Designing a minibinder against Emticicia ferredoxin

The target, ferredoxin from Emticicia (possibly a single domain of it): MIPQKYQACIDACADCIVACKDASTEDLKEDDIEMMARSIKLDHDCAAVCILAMQSMASDSELVKQICKLCVEVCTICAEECDKYDYMEQCKICSEACRKCAIECAKM

The starting binder, 70 residues long: QFQQEELQRIADKIVKDVDLEELRAALRRERARQRRRARNPRSPEDRRDARIFIAILNAFLRAVDRALAR

Backbone model:
């Protein structure tokens, strides 16, 4: 059973995971994938950290605070990279989801 | 995959202003848990997640050990 105090953060992490995976998939369709390489890598890193944050919150880990602080940093870095390509819909959505996730993770 | 240097910088930043001995103990407990998970994973994805978590925990442990050595 997931503690209610984590529910908003878990929901934000889940949304962020979906947005990051969608962004990385759509970015691979671009003509200049060399340009997108860092964004794609950060999308994967952000999704991985969000998954771990959700797992930590679901188990009420004694490390939730530390993992969520890592999630804030990685989501912020990912959002800043996505902002470079905000003329692309998937990057705009990813940046918004990452920033919302960082806000919720910062509350933990 | 995270750049090791960037992950380490973030871990160093996060561990400041905390009870370092208590944090080290908690990190070691979670690492043992994840090592058991990696040995008996429910799926290849479960093993991958455990290995990523161990890498993150090791970065935090290095940051804590460095801070305690001063």
């Amino acid at each position: 059973m997931i503690p209610q105090k984590y529910q908003a953060c878990i929901d934000a992490c889940a949304d962020c995971i979906v947005a990051c995976k969608d962004a990385s998939t759509e970015d691979l369709k671009e003509d200049d994938i060399e340009m997108m390489a860092r964004s794609i890598k950060l999308d994967h890193d952000c999704a991985a950290v969000c998954i771990l944050a959700m797992q930590s919150m679901a188990s009420d880990s004694e490390l939730v605070k530390q993992i969520c602080k890592l999630c804030v940093e990685v989501c912020t870095i990912c959002a800043e990279e996505c902002d470079k390509y905000d003329y692309m819909e998937q990057c705009k959505i990813c940046s918004e989801a990452c920033r919302k996730c960082a806000i919720e993770c910062a509350k933990m | 995959q995270f750049q090791q240097e960037e992950l380490q910088r973030i871990a160093d930043k996060i561990v400041k202003d905390v009870d370092l001995e208590e944090l080290r103990a908690a990190l070691r407990r979670e690492r043992a848990r994840q090592r058991r998970r990696a040995r008996n994973p429910r799926s290849p994805e479960d093993r991958r997640d455990a290995r990523i978590f161990i890498a993150i925990l090791n970065a935090f442990l290095r940051a804590v050990d460095r801070a305690l050595a001063r």

The site on the target is mostly helical. Hydrophobic residues, including Val49, Leu52, Ile67 and Leu70, lie among polar ones such as Asp45, Gln55, Gln66 and Glu73, and a loop adds Glu62 and Leu63. The binder meets this surface with three helices and its N-terminal loop.

All structures and binding outcomes here are computed, not measured. Each mutant carries one substitution in the binder and is compared with the parent sequence, meaning the best design up to that point.

1. Ile14, in binder helix 1, rests against target Gln66, Lys69 and Leu70. Is the binder predicted to bind better with I14A? Result: No, far worse. The mutant cannot be placed reliably on the target. Alanine is probably too short to cover the surface that isoleucine buries.

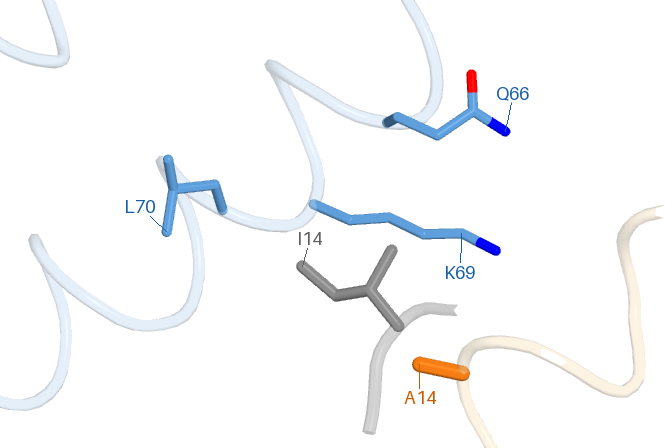
I14A overlaid on the parent pose, with the old side chain gray, the new one orange, and target Gln66, Lys69 and Leu70 blue. The close-ups each come from a single predicted structure, whose polar contacts are dashed; the text goes by what most predictions agree on, which may be fewer bonds.

2. Leu7, also in binder helix 1, contacts target Leu70. Does L7F sacrifice predicted binding strength? Result: Yes, strength is lost. The modelled complex is uncertain, but a rigid aromatic ring may fit poorly where the smaller leucine sits.

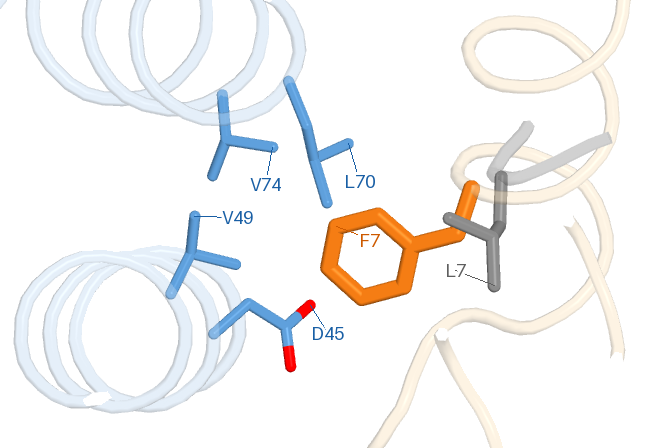
L7F with target Asp45, Val49, Leu70 and Val74.

3. Arg29, in binder helix 2, forms a salt bridge with target Glu62. Which better describes the R29L mutant: stronger than the parent sequence, or weaker? Result: A weaker binder is predicted. No dependable binding geometry emerges. Leucine cannot pair with a carboxylate, so the missing salt bridge is a likely cause.

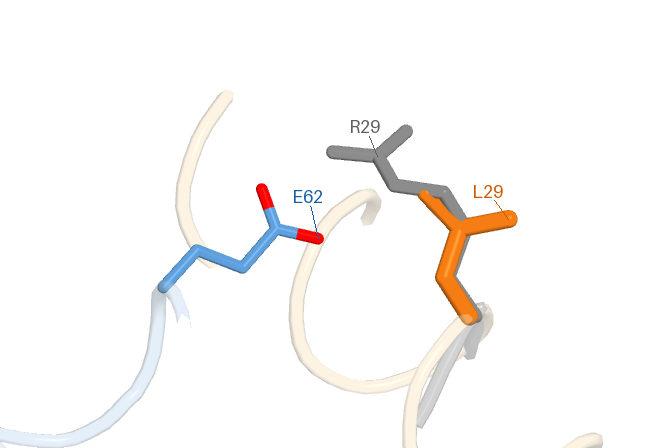
R29L overlaid on the parent pose, with target Glu62.

4. Glu6, in binder helix 1, only grazes target Ile77. Is it true that E6D leaves binding unaffected? Result: No, predicted binding drops. The new contacts are unclear. Aspartate keeps the charge while shortening the nonpolar stretch of the side chain, which may suit a hydrophobic neighbor even less.

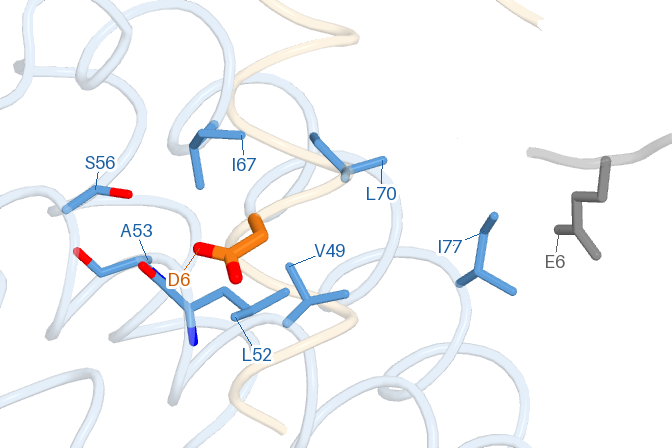
E6D overlaid on the parent pose, with target residues including Val49, Leu52, Leu70 and Ile77.

5. Binder Ile14 lies across target Gln66, Lys69 and Leu70. Is a change to its isomer, I14L, worth making? Result: Probably not; binding is predicted to fall sharply. The binder's placement becomes doubtful. Since size and hydrophobicity hardly change, the shape of the side chain seems to matter here.

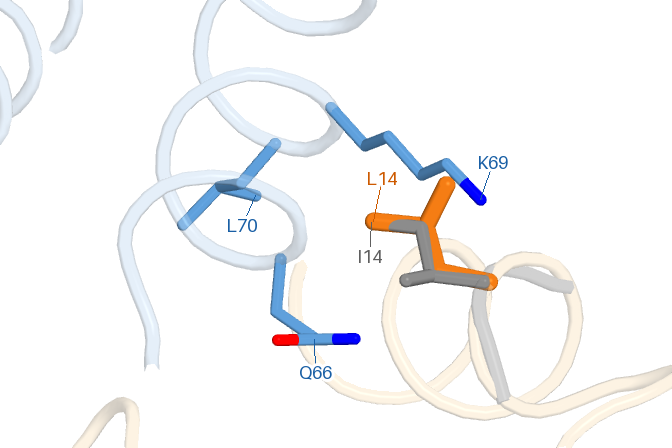
I14L overlaid on the parent pose, with target Gln66, Lys69 and Leu70.

6. Asp49, in binder helix 3, hydrogen-bonds to target Gln55. Does D49E give better predicted binding? Result: No, much worse. There is no trustworthy structure to inspect, but the extra methylene may push the carboxylate out of position for that bond.

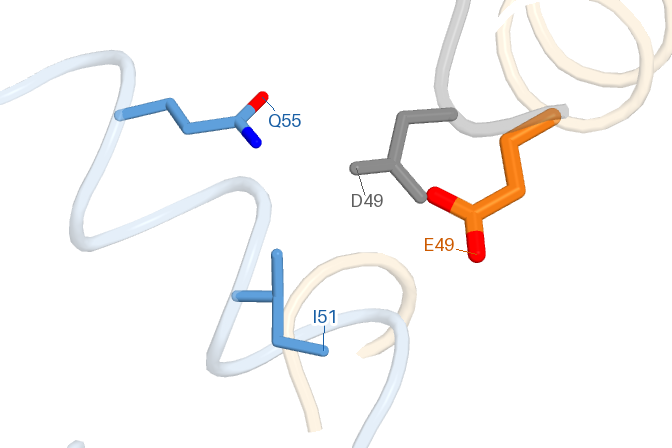
D49E overlaid on the parent pose, with target Ile51 and Gln55.

7. Phe2, in the binder's N-terminal loop, sits against target Asp45 and Val49. Does F2V cost binding strength? Result: Yes, the predicted cost is large. The mutant has no well-defined place on the target. Valine probably lacks the reach and broad face with which the ring holds this end down.

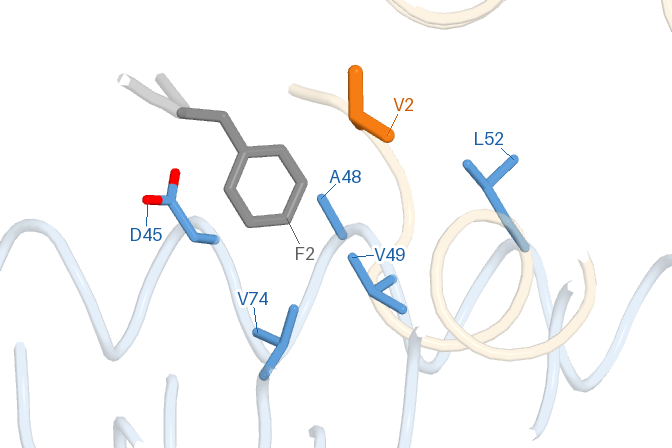
F2V overlaid on the parent pose, with target Asp45, Ala48, Val49, Leu52 and Val74.

8. Leu23, in binder helix 2, leans on target Gln66. Is the L23W mutant a stronger or a weaker binder than the parent sequence? Result: Far weaker, by prediction. Its bound arrangement is unresolved, though tryptophan is plausibly too bulky for the space.

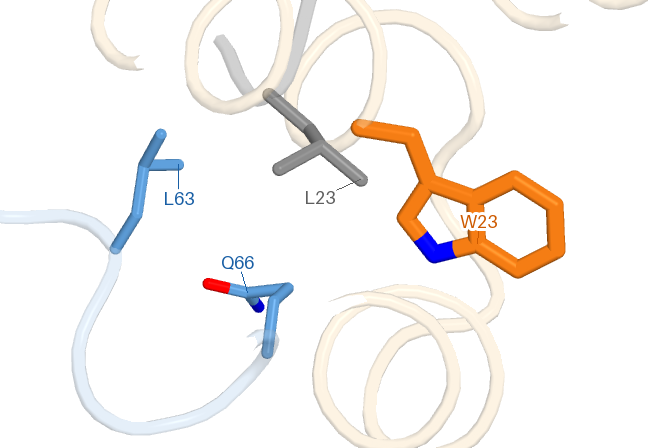
L23W overlaid on the parent pose, with target Leu63 and Gln66.

9. Binder Glu6 makes only glancing contact with target Ile77. Would E6M leave binding unchanged? Result: No, predicted binding rises. Met6 nestles against target Leu42, Asp45, Val74 and Ile77, and binder Gln3 gains a hydrogen bond to target Asp45. A flexible, uncharged chain appears to suit this largely hydrophobic patch better than either acid does. E6M joins the parent sequence.

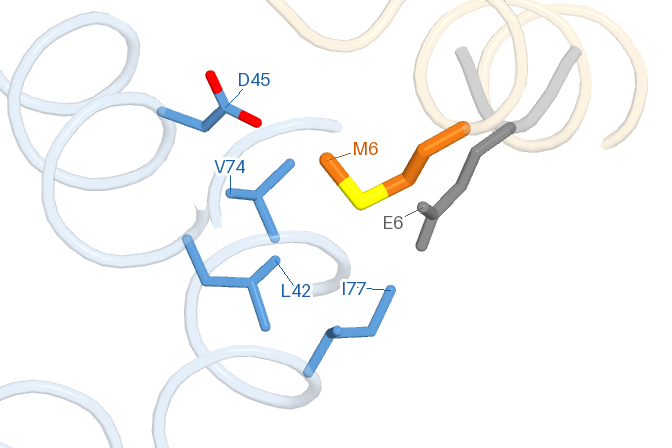
E6M with target Leu42, Asp45, Val74 and Ile77.

10. Ile56, in binder helix 3, presses on target Leu70. Is I56V worthwhile? Result: Probably not; a steep fall in binding is predicted. The complex cannot be modelled with confidence. Valine is just one carbon smaller, which suggests that this contact depends on a precise fit.

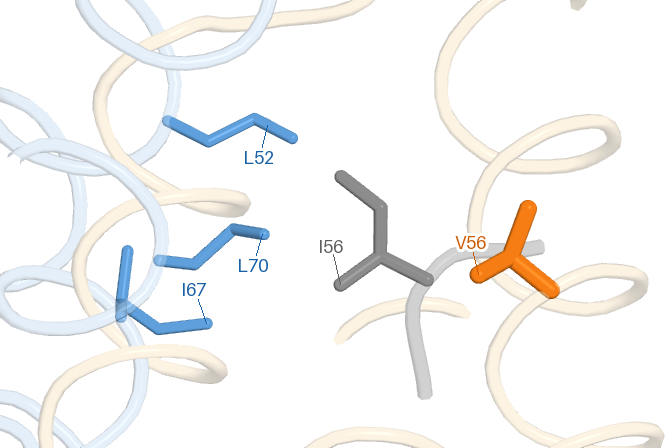
I56V overlaid on the parent pose, with target Leu52, Ile67 and Leu70.

11. Leu27, in binder helix 2, meets Leu63 in the target's loop. Is binding expected to be better with L27F? Result: No, far worse. Where the mutant sits is uncertain. Phenylalanine is still hydrophobic, so its larger, flatter shape is the likelier problem.

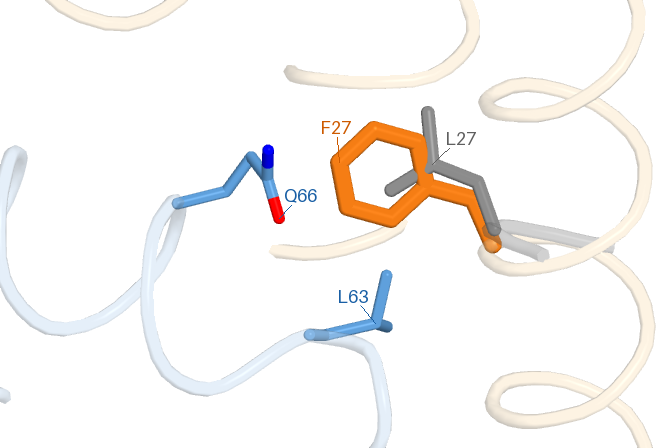
L27F with target Leu63 and Gln66.

12. Leu57, in binder helix 3, just brushes target Leu63. Does L57P sacrifice binding strength? Result: Yes, a great deal in the prediction. No reliable complex results, and so light a contact hardly explains the loss. Proline lacks a backbone NH and probably distorts the helix that presents binder Phe53, Ile56 and Phe60.

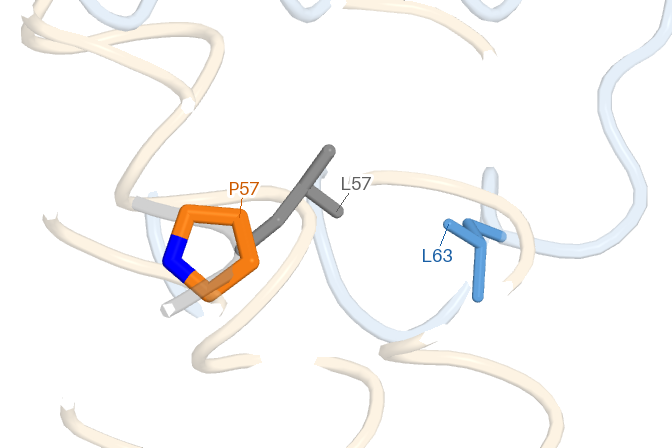
L57P overlaid on the parent pose, with target Leu63.

13. Gln3, in the binder's N-terminal loop, touches and hydrogen-bonds to target Asp45. Which describes the Q3D mutant: stronger or weaker than the parent sequence? Result: A far stronger binder is predicted. Asp3 lies against target Lys41 and makes a backbone hydrogen bond with target Asp45, while binder Gln1 gains one with target Lys41. Better anchoring of the loop, perhaps helped by the lysine's positive charge, seems to outweigh placing a new acid close to target Asp45. Q3D is carried forward with E6M.

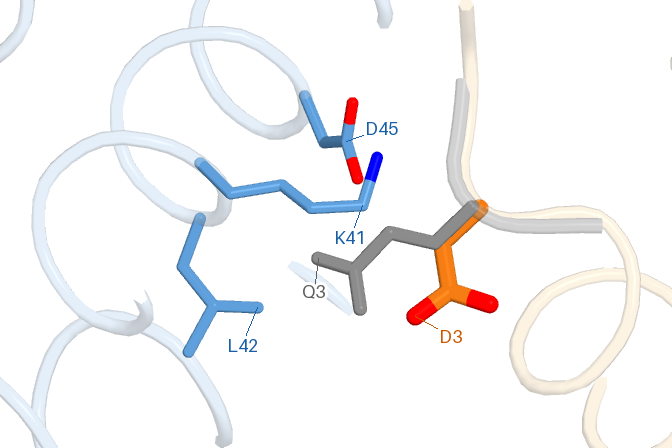
Q3D with target Lys41, Leu42 and Asp45.

14. Val18, in the loop after binder helix 1, has no consistent contact with the target. Is it true that V18N leaves binding unaffected? Result: No, predicted binding rises greatly. Asn18 hydrogen-bonds to target Gln66, and binder Ile14 renews its contact with that glutamine. The amide likely helps by giving it a polar partner, which valine cannot be. The parent sequence now carries Q3D/E6M/V18N.

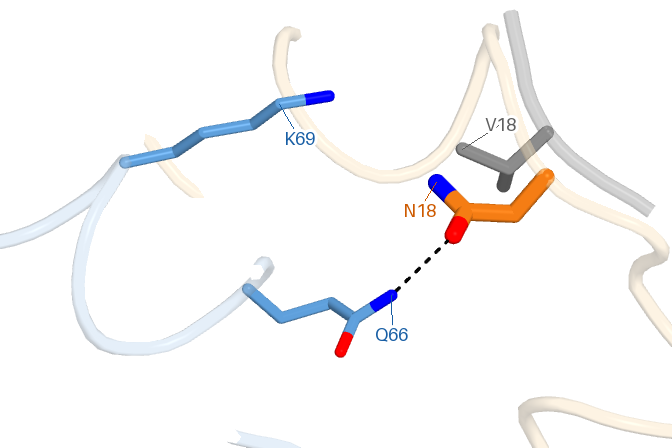
V18N with target Gln66 and Lys69.

15. In this parent sequence, binder Ile14 contacts target Gln66, Lys69 and Leu70. Is I14T worth making? Result: Probably not; binding is predicted to drop heavily. The binding geometry is again unclear. Threonine keeps the beta branch but is smaller and polar. Taken with alanine and leucine, it suggests that the position needs isoleucine's hydrophobic bulk and its shape together.

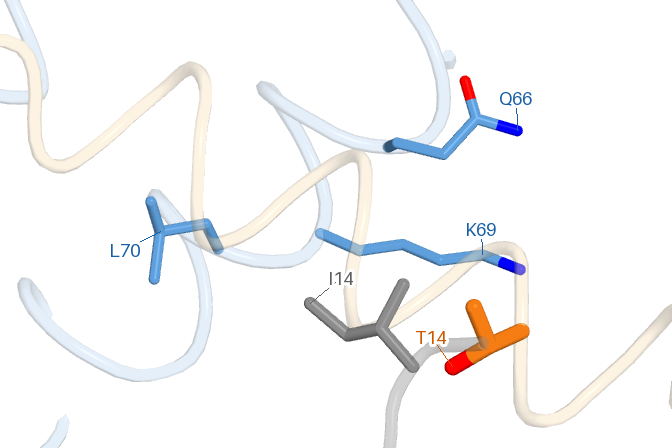
I14T overlaid on the parent pose, with target Gln66, Lys69 and Leu70.

16. Binder Ile56 still rests on target Leu70. Is the binder predicted to bind better with I56L? Result: No, far worse. Leu56 contacts target Leu52 instead. Binder Met6 picks up target Asp45 again, but binder Gln1 loses its backbone hydrogen bond to target Lys41. As with valine, the likely trouble is a failure to reproduce isoleucine's fit against target Leu70.

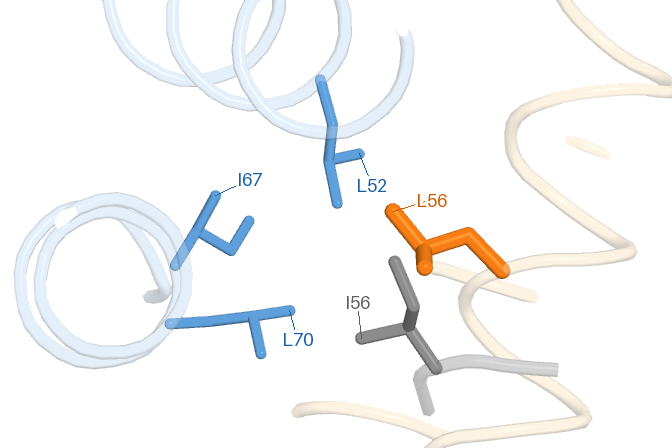
I56L with target Leu52, Ile67 and Leu70.

The best design is Q3D/E6M/V18N. It is predicted to bind far better than the starting binder, and its interface is modelled with confidence.

Its sequence: QFDQEMLQRIADKIVKDNDLEELRAALRRERARQRRRARNPRSPEDRRDARIFIAILNAFLRAVDRALAR

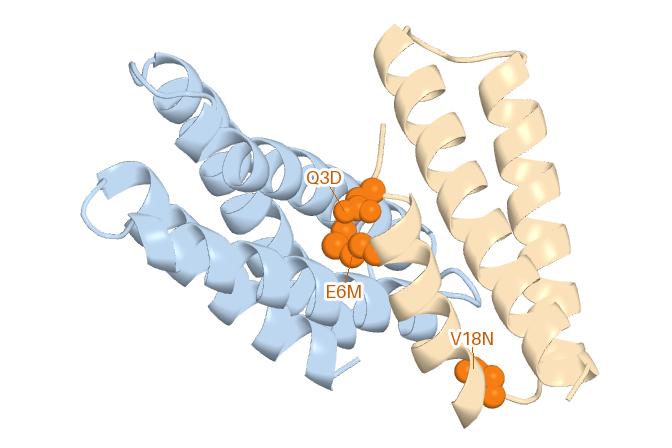
The whole final complex, with the target pale blue, the binder pale orange and the Q3D/E6M/V18N side chains as orange spheres.

Against this target, the predictions favor a closely fitted hydrophobic center. Binder Leu7, Ile10, Ile14, Ile56 and Phe60 gather around target Leu70, and isoleucine is preferred at 14 and 56 over every alternative tried. Beyond that center, they favor an aromatic ring at binder position 2, leucines at 23 and 27, and methionine at 6 to reach target Leu42, Val74 and Ile77. Binder Ile52 and Phe53 cover target Leu52, although they, like Ile10 and Phe60, remain untested by substitution.

Among polar contacts, the predictions favor binder Asp3 near target Lys41 and Asp45, binder Asn18 facing target Gln66, binder Arg29 paired with target Glu62, and binder Asp49 bonded to target Gln55. All the gains come at the interface's edge, from loop residues or a side chain making little contact. The predictions argue against shrinking, enlarging or rebranching side chains that already pack well. They also disfavor an acid at binder position 6, removing the charge at 29, lengthening the acid at 49 and putting proline in helix 3.